# Tuning a minibinder against membrane-bound lytic murein transglycosylase B

Target sequence: MTVTRRTFALTLGAFGLAACNSAPSARTSRAKPSGLAAEFRPQPNAGYDAWVASFKNRASGYGLSAATVAAGFRGAGFLPGVIKRDRNQTEFKRSLEDYLSIAASDERIAKGRAAFARHRTTLTALEAKYGVDAEIICAIWGLESQYGERMGDIPIISSTSTLAFEGRRGVFFEKQLVAALKIIQNGDITANRMVGSWAGAMGHTQFIPTSYEGFAVDFTADGRRDIWSADPSDALASTAAYLQRNGWARGVKWGSESASGTLQPQAGGPKFATTGNFRAIKRYNNSDAYAIGVGHLSDRIAGAGPLRGQFPPDANGLTKDDRIALQQRLTRRGFDTGGADGVFGPKSKAAVSDYQRSKGLPVTGTPSQELLRSL

Starting binder sequence: SLTLEEFQELVNPYLLILADKVEKKDPKSAKIIRKMGEAVMDADEKTFMRLFSQLPESLQNRIQAQIEKFLQ

The target is membrane-bound lytic murein transglycosylase B, a bacterial enzyme that cuts cell wall peptidoglycan. The binder is a helical protein of 72 residues. Its first helix lies across a hydrophobic stretch of the target that includes Phe172, Ile208 and Phe215, with salt bridges to target Arg169 and Arg245. Its second helix meets target Arg279 and Arg283, while its third and fourth reach the target's N-terminal helix around Phe8, Thr11 and Leu12.

All structures and binding effects here are computed rather than measured, and reflect how a predictive model judges the interface. Each variant makes one swap in the binder and is compared with the parent, the best design up to that point.

## The two ends of the binder

Thr3Met makes predicted binding weaker. Thr3 sits in the binder's opening loop and only grazes target Phe15, yet with methionine there, the binder can no longer be placed reliably. So light a contact does not explain the loss. One possibility is that threonine caps the start of the first helix, a job that methionine does poorly.

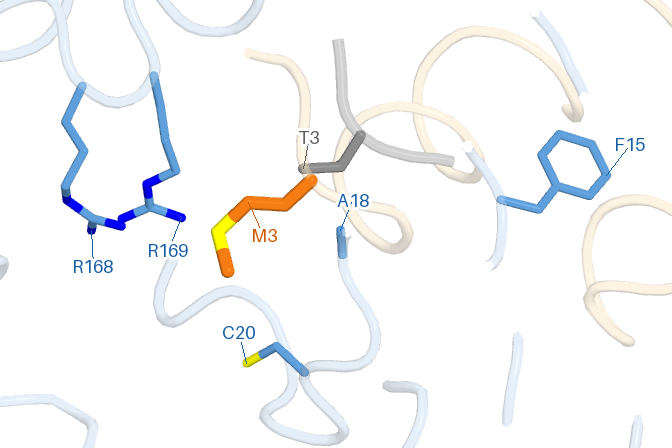
Thr3Met near target Phe15, Ala18 and Arg169, with the old side chain in gray, the new one in orange and target residues in blue. Each close-up shows one of several predicted models, with close polar atoms joined by dashes; a bond that most other predictions lack is treated as absent in the text.

Leu4Lys is predicted to be neutral. Leucine, at the start of the first helix, brushes target Phe15, and lysine does likewise while also skimming target Ala18. Neither appears to contribute much in this pose, and the parent keeps its leucine.

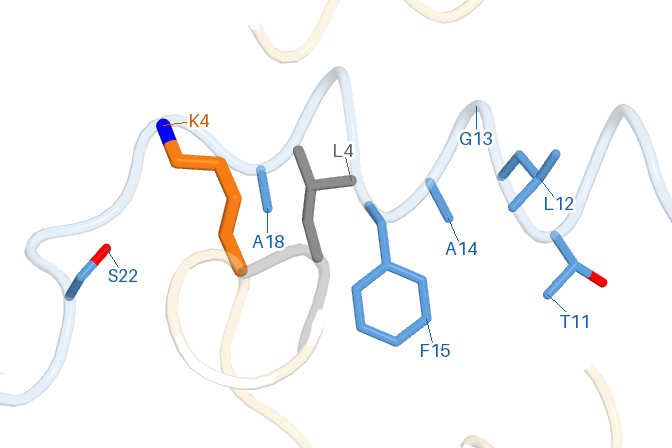
Leu4Lys beside target Leu12, Phe15 and Ala18.

With Phe70Pro, predicted binding is essentially unchanged. Phe70, in the fourth helix, rests against target Lys175, whereas proline makes only glancing contact with target Tyr62. The salt bridge from binder Asp42 to target Arg279 also disappears. Proline usually disrupts helices, but this close to the chain's end there may be little to disrupt. The swap is not kept.

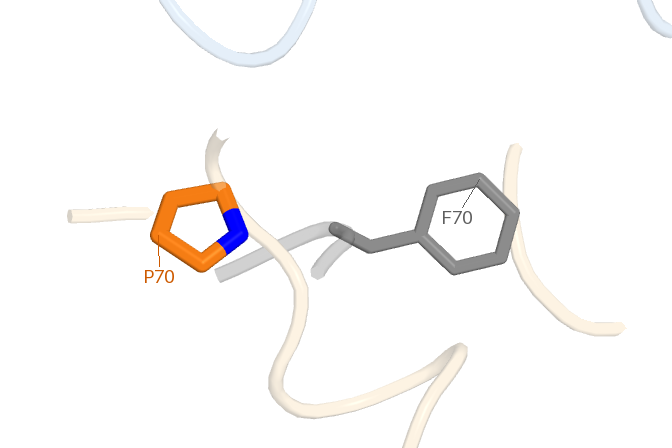
Phe70Pro, with the parent laid onto the variant's pose and no target residue close enough to draw.

## Acidic side chains on the first and second helices

Glu6Met is disfavored by the calculation. In the first helix, Glu6 forms a salt bridge with target Arg169 and leans on target Phe172. The methionine variant has no dependable pose. Methionine could in principle cover the aromatic ring, but it cannot pair with arginine, which suggests that the charge matters. The starting design remains the parent.

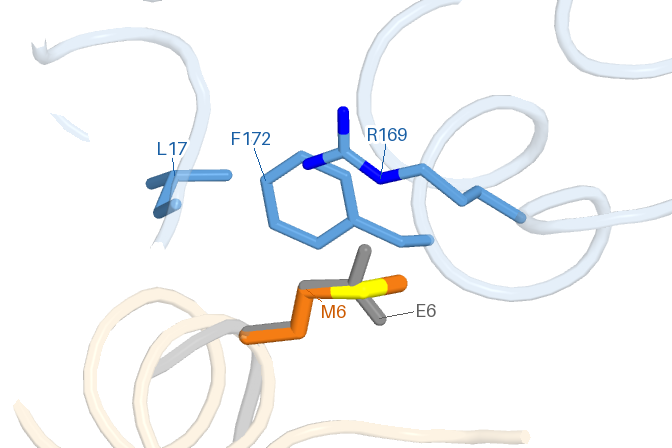
Glu6Met laid onto the parent's pose, with target Leu17, Arg169 and Phe172.

Glu38Ile improves predicted binding and becomes the parent. This second-helix glutamate hardly reaches target Arg283, while isoleucine settles against target Asn246. Elsewhere, binder Glu9 gains a backbone hydrogen bond with target Thr210, and binder Gln60 gains a hydrogen bond to target Arg5. Binder Asp42 loses its bridge to target Arg279, and binder Phe70 leaves target Lys175. A branched side chain that packs seems more useful here than an unpaired charge, though the wider adjustments may contribute.

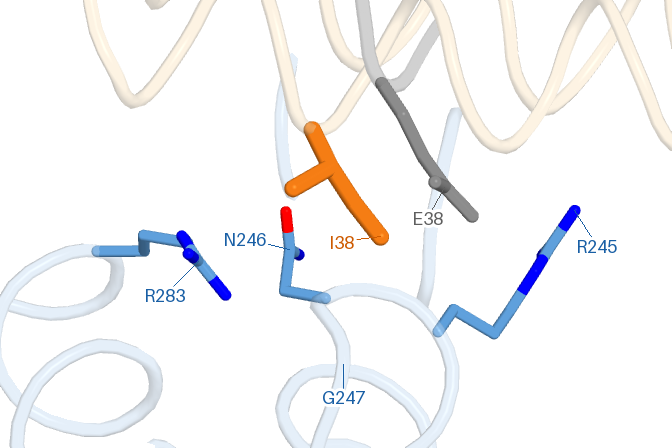
Glu38Ile among target Arg245, Asn246, Gly247 and Arg283.

The Glu5Leu variant is expected to be a far weaker binder and is set aside. In the parent, Glu5 of the first helix merely skims target Ala23, but with leucine the calculation finds no convincing placement. The contacts do not account for so large a drop. Perhaps a purely hydrophobic side chain is ill suited to an exposed or polar spot.

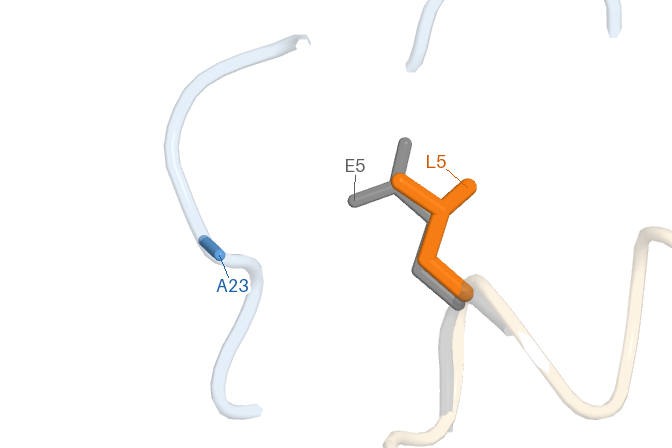
Glu5Leu laid onto the parent's pose, next to target Ala23.

Predicted binding is stronger with Glu9Gln, which is carried forward. Like glutamate, glutamine nestles against target Phe172 and Ile208 and has a backbone hydrogen bond with target Thr210. Binder Phe70 also returns to target Lys175. Since the local contacts stay the same, charge is a plausible explanation: a neutral amide costs less than a carboxylate to pull out of water and tuck against hydrophobic residues.

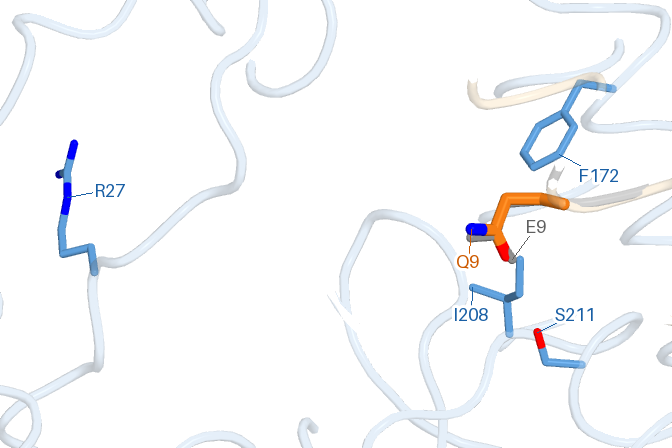
Glu9Gln with target Phe172, Ile208 and Ser211.

## The rim around binder positions 45 and 5

Glu45Gln leaves predicted binding about the same. Glu45, in the third helix, lightly touches target Ala9, Leu12 and Gly13. Glutamine sits more firmly on that leucine, and binder Gln64 picks up a hydrogen bond to the backbone of target Val3. Removing the charge brings no clear benefit here, so the parent stands.

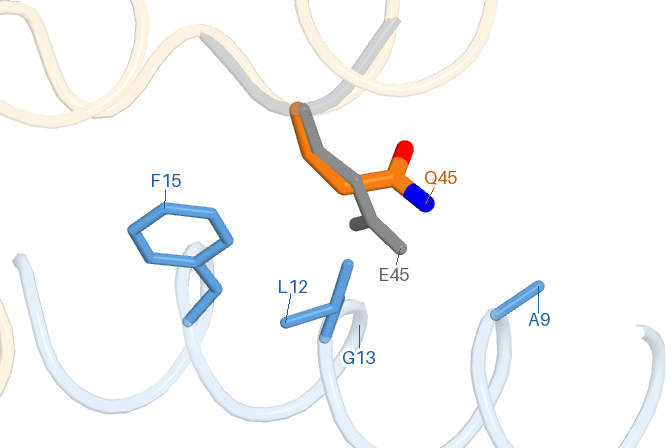
Glu45Gln facing target Ala9, Leu12, Gly13 and Phe15.

Glu45Lys is also predicted to be neutral and is not kept. Where glutamate makes only passing contact, lysine lies against target Ala9 and Leu12 and donates a hydrogen bond to the alanine's backbone. Negative, neutral and positive side chains fare alike, so charge probably matters little at this position.

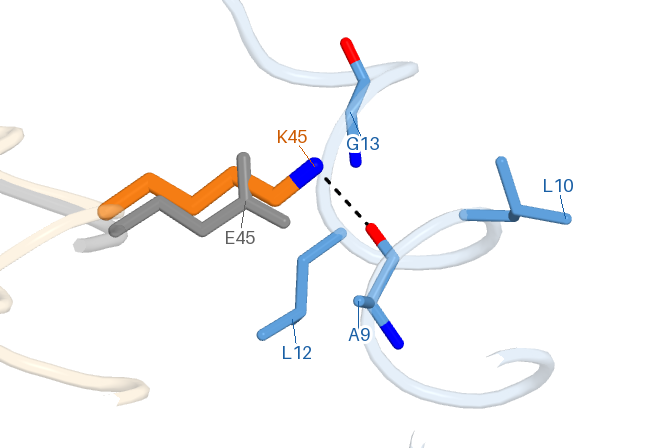
Glu45Lys alongside target Ala9, Leu10, Leu12 and Gly13.

Glu5Arg is strongly favored by the calculation and becomes the parent. Just before this swap, binder Glu5 has no steady contact with the target. Arginine hydrogen bonds to the backbone of target Arg283 and Tyr284 and rests against target Asn286. These residues lie where a helix ends and a loop begins, a place where backbone carbonyls often lack partners. Arginine's reach and hydrogen bond donors likely explain the gain, since neither glutamate nor leucine has a side chain that can satisfy a carbonyl.

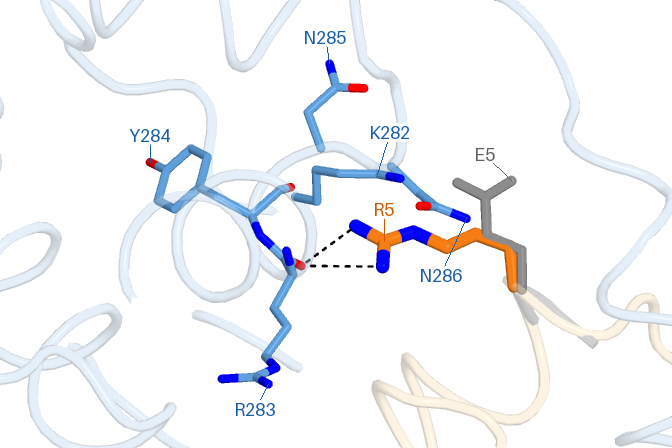
Glu5Arg beside the target segment from Lys282 to Asn286.

Glu45Pro sharply reduces predicted binding, so glutamate stays. Glu45 contacts target Leu12 in this parent, and proline extends that contact to target Gly13 and Gly16. Binder Pro13 also meets target Phe215, while binder Phe52 and Asn61 engage target Arg5. These gains do not explain the result. Because glutamine and lysine are tolerated, the likelier cause is proline's backbone, which lacks an amide hydrogen and may distort the third helix.

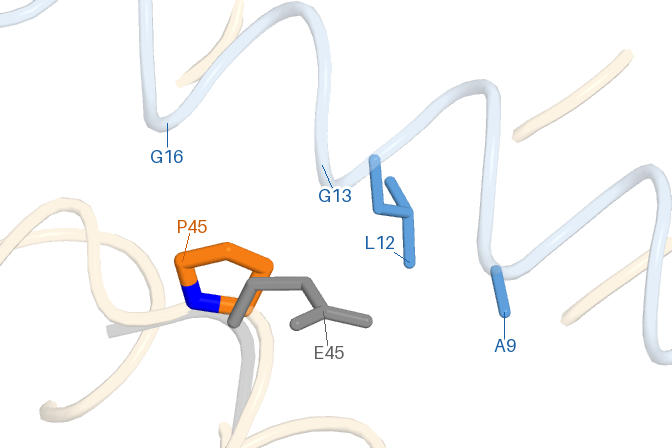
Glu45Pro with target Ala9, Leu12, Gly13 and Gly16.

## Packing against target Phe215 and Lys175

Leu16Phe is predicted to be beneficial and joins the parent. Both side chains extend from the first helix onto target Phe215 and Arg245, although the backbone hydrogen bond with that arginine is gone after the swap. Binder Asn12 and Pro13 now close against target Phe215 too. The broad ring may suit an aromatic neighbor and a flat guanidinium group better than leucine does, helping to seat the helix.

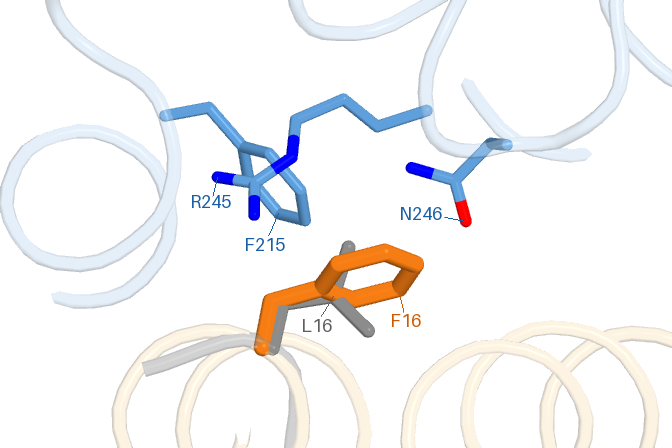
Leu16Phe next to target Phe215, Arg245 and Asn246.

Phe70Leu has no appreciable effect on predicted binding, and phenylalanine is retained. Leucine lies against target Lys175 just as the ring does. Together with the proline variant, this suggests that position 70 contributes little.

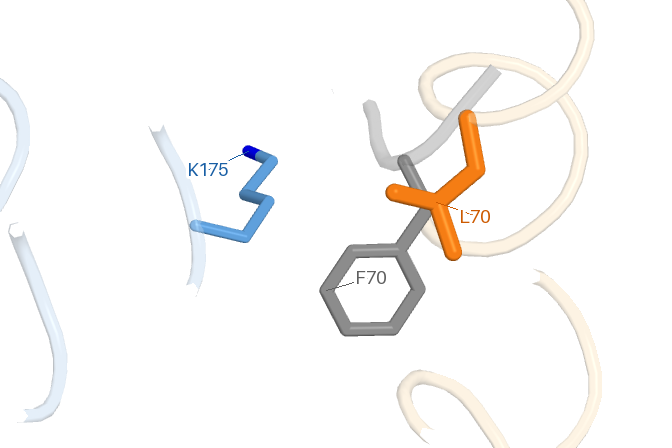
Phe70Leu beside target Lys175.

## The whole interface

The best design in the series is Glu5Arg + Glu9Gln + Leu16Phe + Glu38Ile. Its interface is modelled with confidence, and it is expected to be a far stronger binder than the starting design.

Final binder sequence: SLTLREFQQLVNPYLFILADKVEKKDPKSAKIIRKMGIAVMDADEKTFMRLFSQLPESLQNRIQAQIEKFLQ

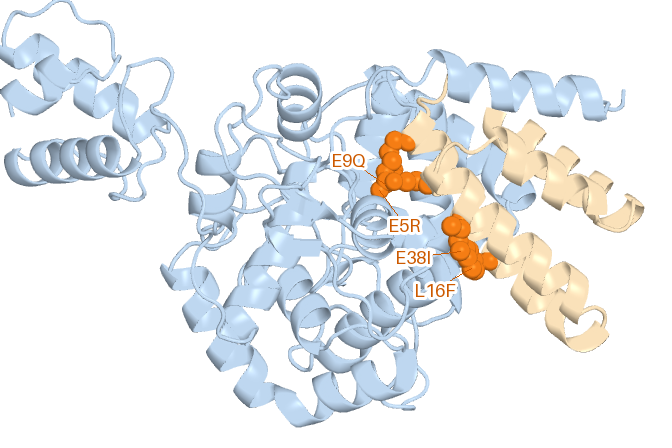
The whole final complex, with the target in pale blue, the binder in pale orange and side chains that differ from the start as orange spheres.

The predictions favor an interface carried mainly by the binder's first helix. Position 5 does best with a long hydrogen bond donor that reaches the target backbone at Arg283 and Tyr284, and position 6 with an acid facing target Arg169. Position 9 prefers a neutral amide against target Phe172 and Ile208, and position 16 an aromatic ring against target Phe215 and Arg245. On the second helix, position 38 prefers a branched hydrophobic residue beside target Asn246. The modelled interface also includes salt bridges from binder Asp20 and Asp42 to target Arg245 and Arg283, respectively, and a hydrophobic cluster around target Phe8, though no swap tests these.

Binder positions 4 and 70 tolerate the swaps tried, as position 45 does changes of charge. The calculations argue against methionine at 3 or 6, and most strongly against leucine at 5 and proline at 45.